The target is an integrase from Planctomycetota, possibly a single domain of it: MKKHEWREKTEDGGVRLVTATRHAGKWALQSRLKSEMEWTKFPTIPLEDLEALREVIWNKYQRSRVPHGHVLEIDQLIERAKN

The starting antibody Fv, numbered sequentially along each chain, is: VH: QVQLVQSGAEVKKPGSSVKVSCKASGGSLRRLTLGWVRQAPGQGLEWVGSVLRVTDDTNYARKFQGRVTITADKSSNIAYMELTSLRFEDTAVYYCARFGPPQPDSSNPNKRKPNEVWGQGTTVTVSS VL: QSALTQPPSASGSPGQSVTISCTGTYNDVGNGNLVSWYQQHAGKVPKLMIFEVSKRASGVPDRFSGSKSGNTASLTVSGLQAEDEADYYCSSIDSSNGQYVFGGGTKLTVL

This is the structural model for those sequences.
């Protein structure tokens, strides 16, 4: 299982925590506002989160920390999310 | 297409600071890797540093550690590079650049095109 | 962090082929690192020519090719033309610390 984490500022100044995992070729994502206790799971990963994940994965791939196939999988998910 | 437009030329004295801006148009800097590269007169390209906006991870070249800060404003469309304690050897053209994962070509989805864009450069001259 | 090593100059006559080398270490070239090549004409912004070792950027002629063996990447310009006269830089990312690194540059002269 591969785990990828990031945080981003929301427009109102809060912090959104994001965790993406890959298990058995499937990607899952959950997020939580830092001010809250509960994680929200996403049955379908939103396009904006897929694009963020792709940036994270690409940076790791350039440093030999993940295989190229993971980048290709995220590319496919992005294409499906567009139509 | 994201385009990067940088602030104008600066003349600074040794010991002072400079803050160069890089404004994106045609897209957002919010989740992009943004880097800064400089080139002294007659010299090669030199890495200054970057930020991966998704994680806010910064990566400054060792030479600049402690003197450089790369930031972006709240709107996510303007990034800044600030260099402090300026020296004569800091005289250079400073480029901002977007470094991103290659994207499928819309006209040929089996091909990937680079997602890399450079600003026009900002000349910083350090003189007394 | 050290620069990647490039020859300071290279030259060729129109129609010939020229190869520019870019040598680093295991951590910055040899460990599956993605190498890029930039062309810079005098007074101009660097232009990405090759990315991911061997892929041409949009609009780059197929006479530009890239390859890598061990700790050395190579840019080959075949069918040399006058407009190819420029400075060429390689770059990569050191896999141990995430630092971008550039070569020192090669001035290509078309004779």
């Amino acid at each position: 299982m591969k785990k990828h984490e990031w945080r981003e500022k929301t427009e109102d100044g809060g912090v959104r925590l994001v965790t993406a995992t890959r298990h058995a070729g499937k990607w899952a994502l959950q997020s939580r506002l830092k001010s809250e206790m509960e994680w929200t799971k996403f049955p379908t990963i939103p396009l904006e989160d897929l694009e963020a994940l792709r940036e994270v994965i690409w940076n790791k791939y350039q440093r030999s920390r993940v295989p190229h196939g993971h980048v290709l999988e995220i590319d496919q998910l992005i294409e499906r999310a567009k139509n | 297409q994201v385009q990067l437009v940088q602030s104008g030329a600066e003349v600074k004295k040794p010991g002072s600071s400079v803050k160069v801006s890089c404004k994106a148009s045609g897209g957002s800097l919010r989740r992009l890797t943004l880097g800064w590269v400089r080139q002294a007169p007659g010299q090669g390209l030199e890495w200054v540093g970057s930020v991966l906006r998704v994680t806010d991870d910064t990566n400054y070249a060792r030479k600049f550690q402690g003197r450089v800060t790369i930031t972006a404003d709240k709107s996510s469309n303007i990034a800044y590079m600030e260099l402090t304690s300026l020296r004569f050897e800091d005289t250079a053209v400073y480029y901002c650049a977007r470094f991103g994962p290659p994207q499928p070509d819309s006209s040929n989805p089996n091909k990937r095109k680079p997602n890399e864009v450079w600003g026009q450069g900002t000349t910083v001259t350090v003189s007394s | 962090q050290s620069a990647l090593t490039q020859p300071p100059s290279a030259s060729g006559s129109p129609g010939q082929s020229v190869t520019i080398s870019c040598t680093g270490t295991y951590n910055d070239v040899g460990n599956g690192n993605l190498v890029s090549w930039y062309q810079q004409h005098a007074g101009k912004v660097p232009k990405l020519m090759i990315f991911e070792v061997s892929k041409r950027a949009s609009g780059v002629p197929d006479r530009f090719s890239g390859s890598k063996s061990g700790n050395t990447a190579s840019l080959t310009v075949s069918g040399l033309q006058a407009e190819d006269e420029a400075d060429y830089y390689c770059s990569s990312i050191d896999s141990s610390n995430g630092q971008y690194v550039f070569g020192g540059g090669t001035k290509l002269t078309v004779l």

Every structure and every effect on binding described here comes from computation, not experiment.

The first design combines heavy-chain R31→G, F99→L and P101→G with light-chain L34→M: predicted binding deteriorates relative to the starting template. Heavy-chain R31 forms salt bridges with target E8 and E48, and heavy-chain P101 rests against target R54, E55 and W58, whereas the glycines only graze the surface. Light-chain M34 keeps contact with target Y61 but loses W58. These losses plausibly outweigh small gains nearby, although no single substitution can be blamed.

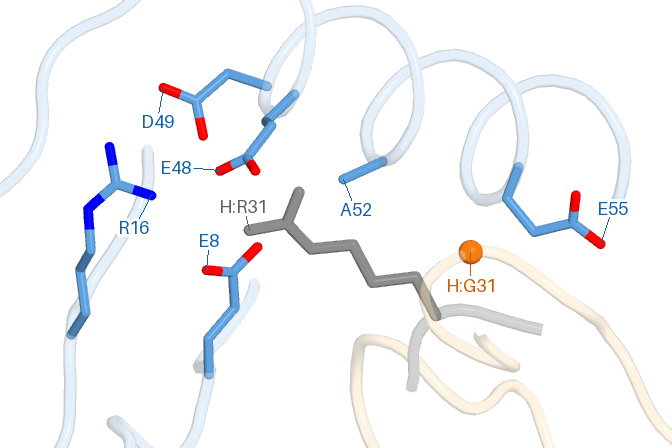
Heavy-chain R31→G, with the old side chain in gray, the new residue in orange and target residues, including E8, E48 and A52, in blue. In every panel, a dashed line is a polar contact in that particular model; some don't hold up in repeat predictions, and the text doesn't count them.

The heavy-chain G100→Y variant is predicted to bind far more weakly than the template. The glycine, in CDR-H3, lies just within reach of target E55 and W58. The variant cannot be placed reliably on the target, so its contacts are unknown; the loop may lack room for a ring or need glycine's backbone freedom.

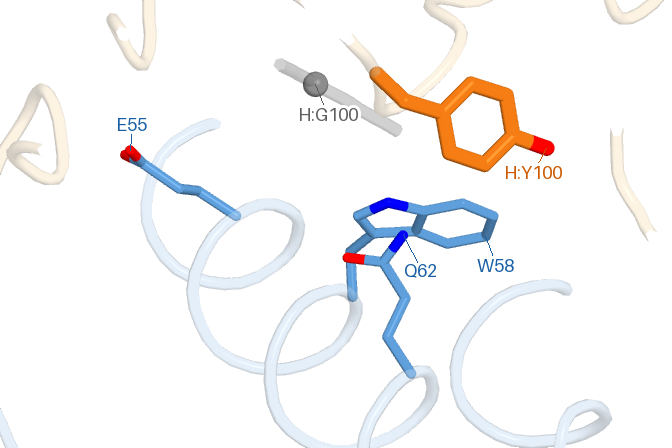
Heavy-chain G100→Y with target E55, W58 and Q62.

Next, heavy-chain P101→T is examined. Computed binding is essentially unaffected, and the template stands. Threonine keeps the packing against target E55 and W58, gives up R54 and adds a hydrogen bond to E55. Elsewhere, heavy-chain R31 gains a salt bridge to target E51, while heavy-chain R98 and R112 lose theirs to target E55 and D75, respectively. Gains and losses appear to cancel.

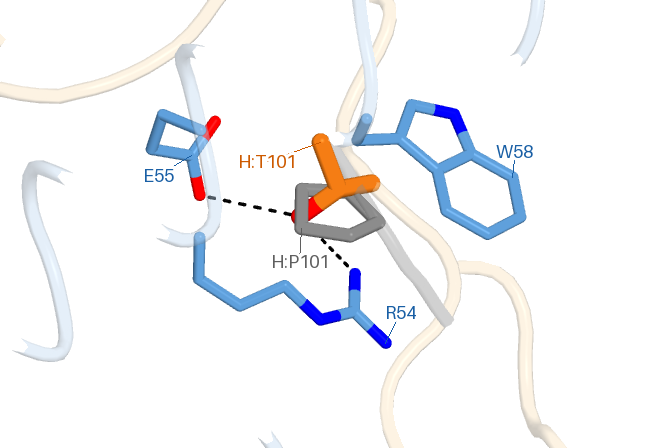
Heavy-chain P101→T with target R54, E55 and W58.

With heavy-chain R31→D, predicted binding deteriorates sharply. The template's CDR-H1 arginine pairs with target E8 and E48 and lies against A52, but no dependable binding mode emerges for the variant. Aspartate would bring a negative charge to this acidic patch, making repulsion a likely cause.

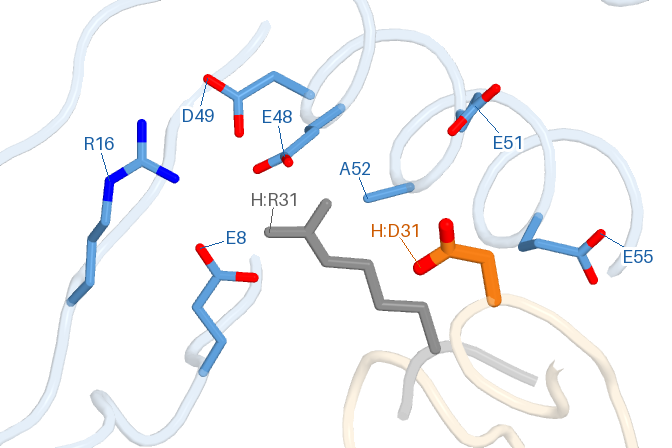
Heavy-chain R31→D with target residues including E8, E48 and E51.

The variant carrying heavy-chain R31→K and G100→L is expected to bind much more weakly than the template, and its position on the target is uncertain. Lysine preserves the charge facing target E8 and E48, though not arginine's hydrogen-bonding geometry. Leucine, like tyrosine before it, adds bulk where glycine approaches target E55 and W58. Either or both could be responsible.

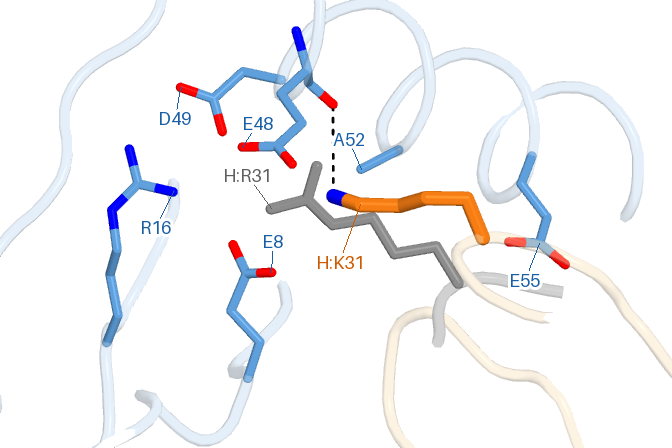
Heavy-chain R31→K with target residues including E8, E48 and A52.

The next design tests heavy-chain L52→K, which greatly diminishes modelled binding. This CDR-H2 leucine sits against target E55 and N59. Although lysine might in principle pair with the glutamate, no convincing complex results, suggesting that the site suits compact nonpolar packing better than a flexible, charged side chain.

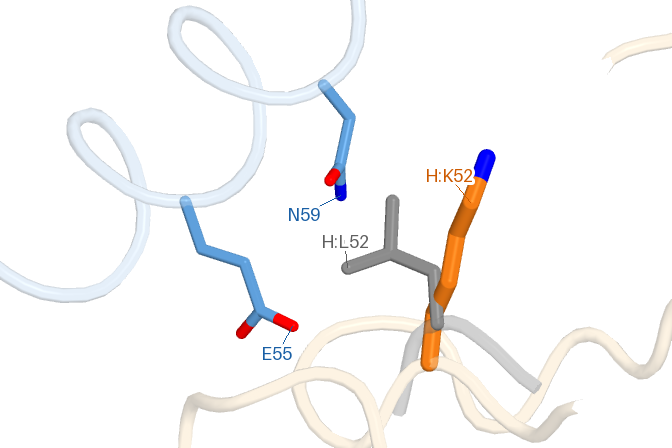
Heavy-chain L52→K with target E55 and N59.

Heavy-chain P101→V and Q103→T come together: predicted binding improves, and this design becomes the template. Valine retains only the packing on target W58, and threonine, like the glutamine it replaces, merely brushes target R54. Heavy-chain R31 also loses its salt bridge and hydrogen bond to target E48. The contacts do not explain the gain, and neither substitution can be credited alone.

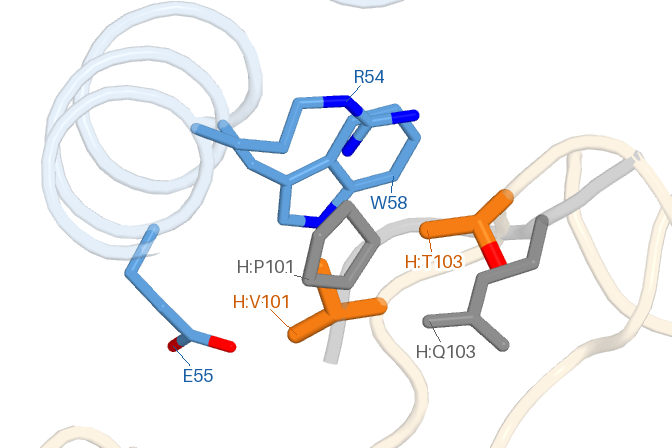
Heavy-chain P101→V and Q103→T with target R54, E55 and W58.

Against this template, the variant with heavy-chain R31→Y, L52→N, P102→Y and P104→R is predicted to bind far more weakly, with no trustworthy placement. The substitutions remove the charge paired with target E8, the leucine against N59, and the prolines that meet R54, W58 and D75. Losing the prolines may also loosen CDR-H3, but the effects cannot be separated.

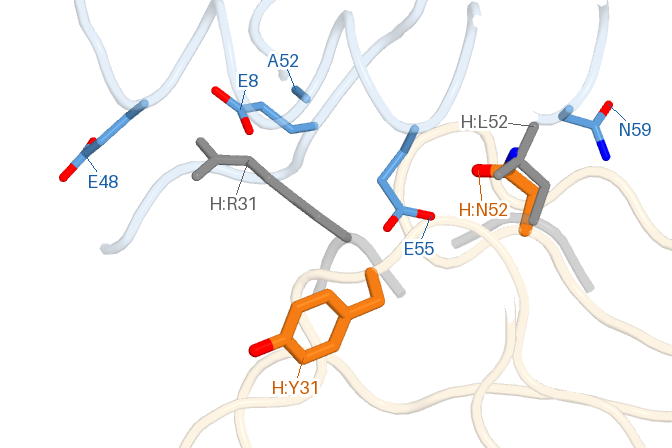
Heavy-chain R31→Y and L52→N, laid onto the earlier design's pose, with target E8, E48, A52, E55 and N59.

Here heavy-chain V54→I is examined. Computed binding is greatly enhanced, and the substitution enters the template. Valine lies against target W6, A52, E55 and V56; isoleucine packs against W6 and E8 and forms a backbone-to-backbone hydrogen bond with R7, in a target strand. Heavy-chain R30 and R31 gain salt bridges to target E8 and E48, respectively, and heavy-chain T33 hydrogen-bonds to target N59. The slightly larger side chain may reseat CDR-H2 along the strand.

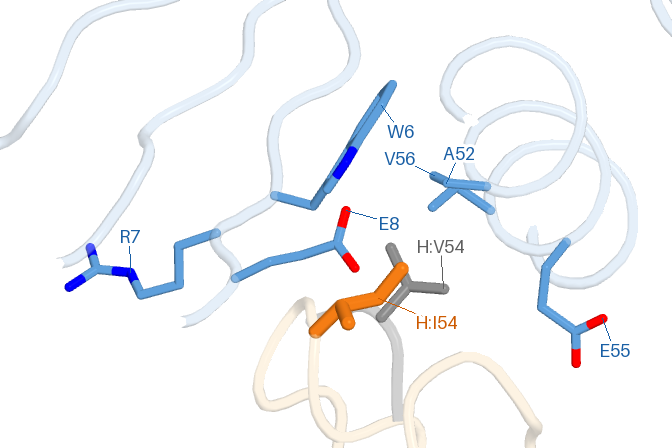
Heavy-chain V54→I with target W6, R7, E8, A52, E55 and V56.

With heavy-chain R30→Y, predicted binding holds steady and the template is retained. Tyrosine packs against target E8 in place of the salt bridge. Heavy-chain I54 loses its contact with that glutamate, while heavy-chain K74 gains a hydrogen bond to the backbone of target K9. The charge of heavy-chain R30 thus seems dispensable.

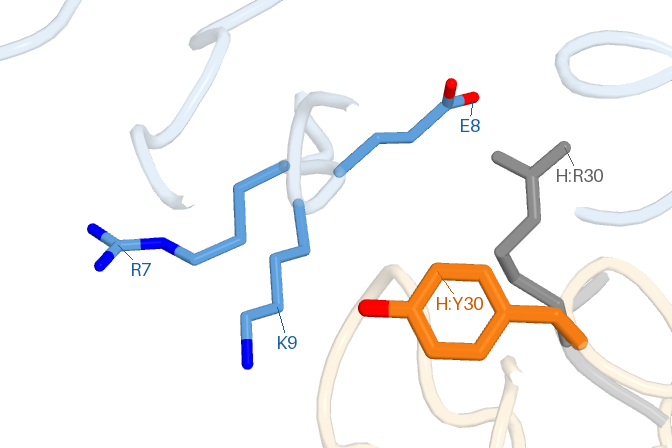
Heavy-chain R30→Y with target R7, E8 and K9.

The variant with light-chain G32→Y and Q99→R is expected to bind far more weakly than the template. Where glycine makes no lasting contact, tyrosine lies against target Y61 and hydrogen-bonds to S64. Neither residue at light-chain position 99 engages the target consistently. Alongside gains elsewhere, some packing disappears, including that of light-chain L34 on target Y61. These changes do not readily explain so large a decline; an indirect effect of the arginine is possible.

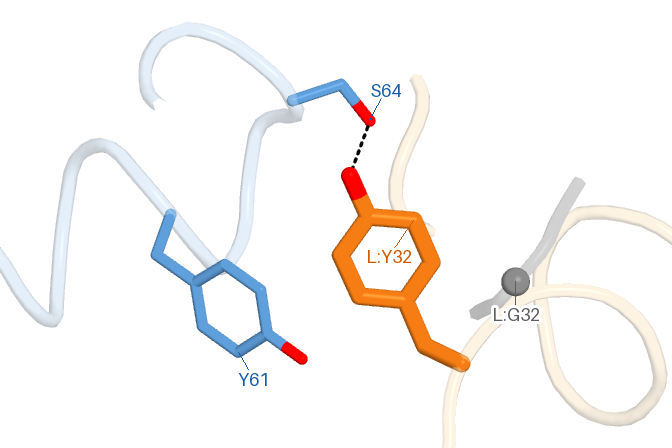
Light-chain G32→Y with target Y61 and S64.

The following design joins heavy-chain F99→L and N110→D to light-chain G32→Y and L34→F. Modelled binding is enhanced, and all four pass into the template. Light-chain Y32 again meets target Y61 and S64, and light-chain F34 extends leucine's packing on target W58 and Y61 to Q62. The backbone of light-chain S95 gains hydrogen bonds to target S64, although CDR-L3 loses contacts with target R63. Neither heavy-chain position touches the target steadily, before or after, so the aromatic pair is a plausible but unproven source of the gain.

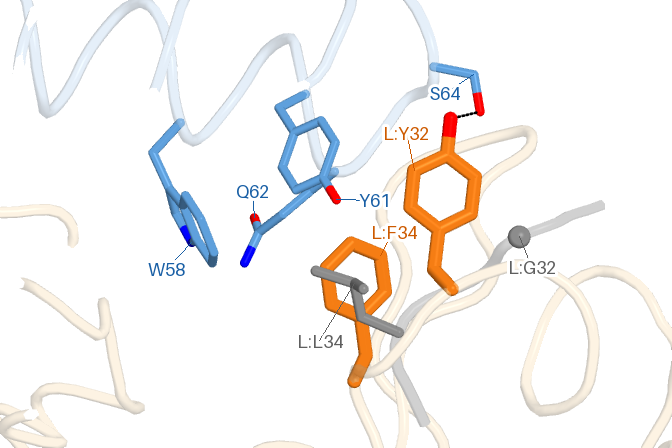
Light-chain L34→F and G32→Y with target W58, Y61, Q62 and S64.

Heavy-chain I54→L is then paired with light-chain Y32→W: predicted binding deteriorates. Leucine preserves isoleucine's contacts with target W6, R7 and A52 and adds E8. Tryptophan abandons target Y61 and S64 for Q62, and light-chain S95 loses its backbone-to-backbone bond with target S64. The contacts point toward the loss of tyrosine and its hydroxyl, without excluding a cost from leucine.

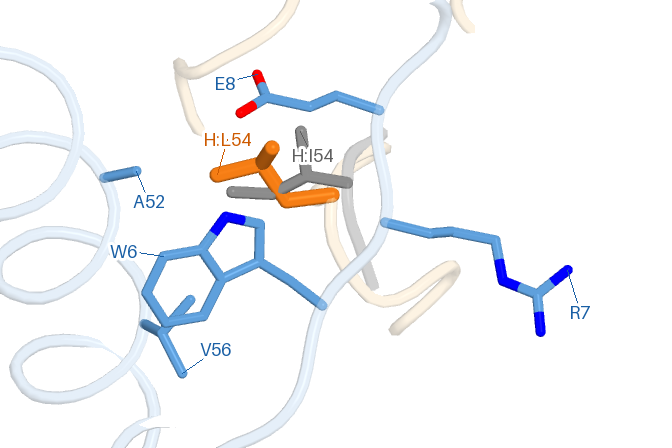
Heavy-chain I54→L with target W6, R7, E8, A52 and V56.

The variant with light-chain S95→R and G98→R is predicted to bind more weakly than the template. Light-chain R95 exchanges serine's backbone bonds to target S64 for side-chain bonds to S64 and the backbone of Y61 and Q62, while light-chain Y32 loses its own bond to target S64. Light-chain R98 presses against target R63, which glycine only skims. Charge repulsion and the rearranged hydrogen bonds may both contribute.

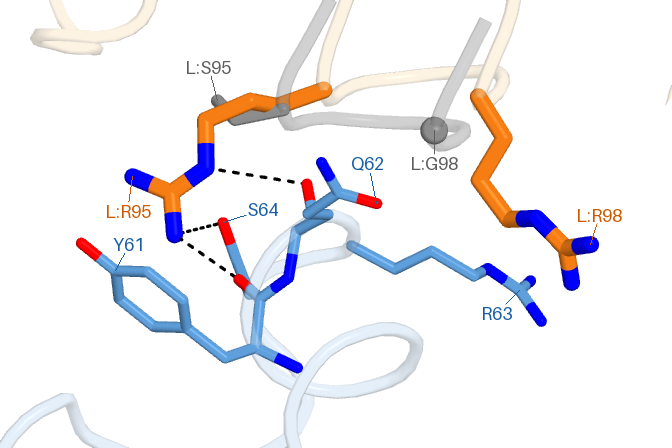
Light-chain S95→R and G98→R with target Y61, Q62, R63 and S64.

Heavy-chain L52→Q, S106→R and R112→F are examined with light-chain Y32→I. Computed binding is greatly diminished, and the variant has no well-defined fit on the target. Although phenylalanine removes a positive charge near target R54, the other substitutions replace residues that pack against target E55, V56 and Y61 or hydrogen-bond to K82 and S64. The result fits a preference for leucine at heavy-chain position 52 but does not isolate it.

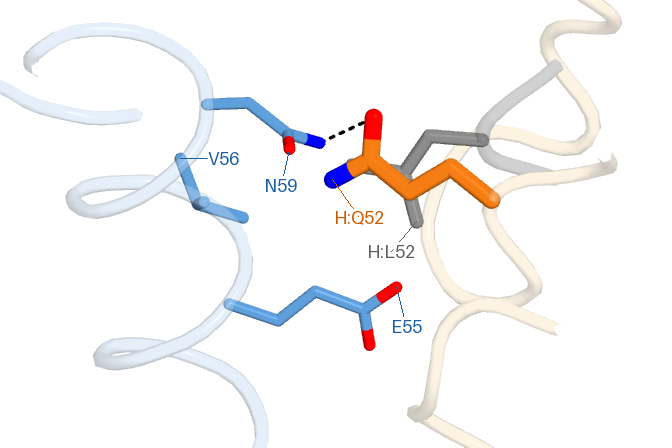
Heavy-chain L52→Q with target E55, V56 and N59.

Heavy-chain I54→V and V101→P restore two starting residues: predicted binding deteriorates. Valine keeps target W6 and A52 and adds V56, but the backbone bond to R7 is lost. Proline packs against target R54 as well as W58, and further contacts appear elsewhere. Given the earlier effect of isoleucine alone, losing the bond to the strand may outweigh these additions.

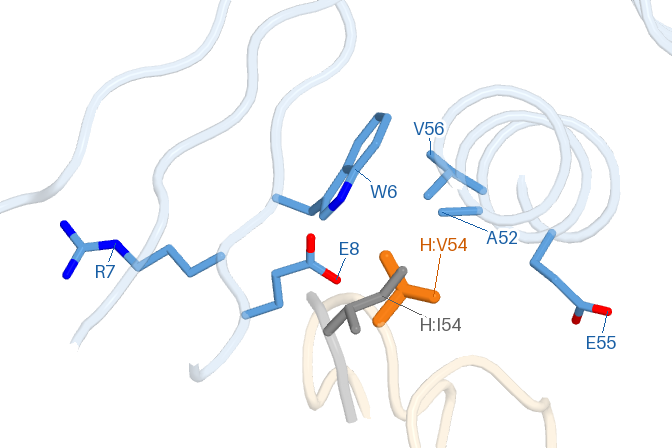
Heavy-chain I54→V with target W6, R7, E8, A52, E55 and V56.

The best design overall therefore carries heavy-chain V54→I, F99→L, P101→V, Q103→T and N110→D with light-chain G32→Y and L34→F. Its interface is modelled with confidence, and it is predicted to bind far better than the starting Fv. Its sequence is: VH: QVQLVQSGAEVKKPGSSVKVSCKASGGSLRRLTLGWVRQAPGQGLEWVGSVLRITDDTNYARKFQGRVTITADKSSNIAYMELTSLRFEDTAVYYCARLGVPTPDSSNPDKRKPNEVWGQGTTVTVSS VL: QSALTQPPSASGSPGQSVTISCTGTYNDVGNYNFVSWYQQHAGKVPKLMIFEVSKRASGVPDRFSGSKSGNTASLTVSGLQAEDEADYYCSSIDSSNGQYVFGGGTKLTVL

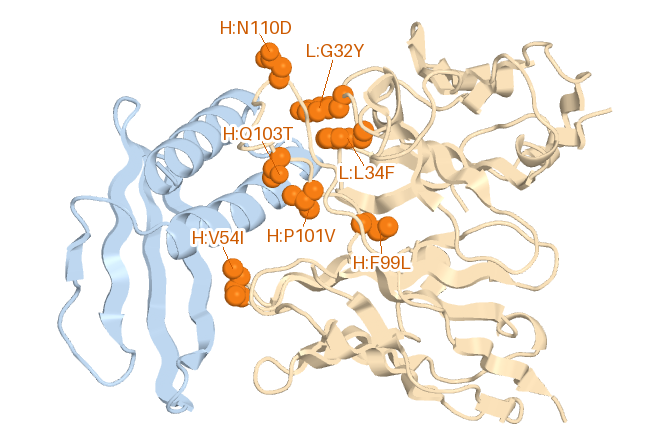
The final complex, with the target in pale blue, the binder in pale orange and side chains that differ from the start as orange spheres.

For this target, the predictions favor arginines at heavy-chain positions 31 and 98, the former facing target E8 and E48 and the latter E55. They favor aliphatic residues in CDR-H2: leucine at heavy-chain position 52 against target E55 and V56, and, most clearly, isoleucine at position 54, packing on target W6 and A52 with its backbone bonded to R7. Heavy-chain V101 and P102 cover target W58, while aromatic light-chain Y32 and F34, helped by the backbone of S95, engage target W58, Y61, Q62 and S64, although the support for these choices comes from combined substitutions. The predictions disfavor an acidic residue at heavy-chain position 31, bulk in place of heavy-chain G100, and lysine or possibly other polar residues at heavy-chain position 52. Less certainly, they also argue against adding arginines to CDR-L3, the loop that approaches target R63.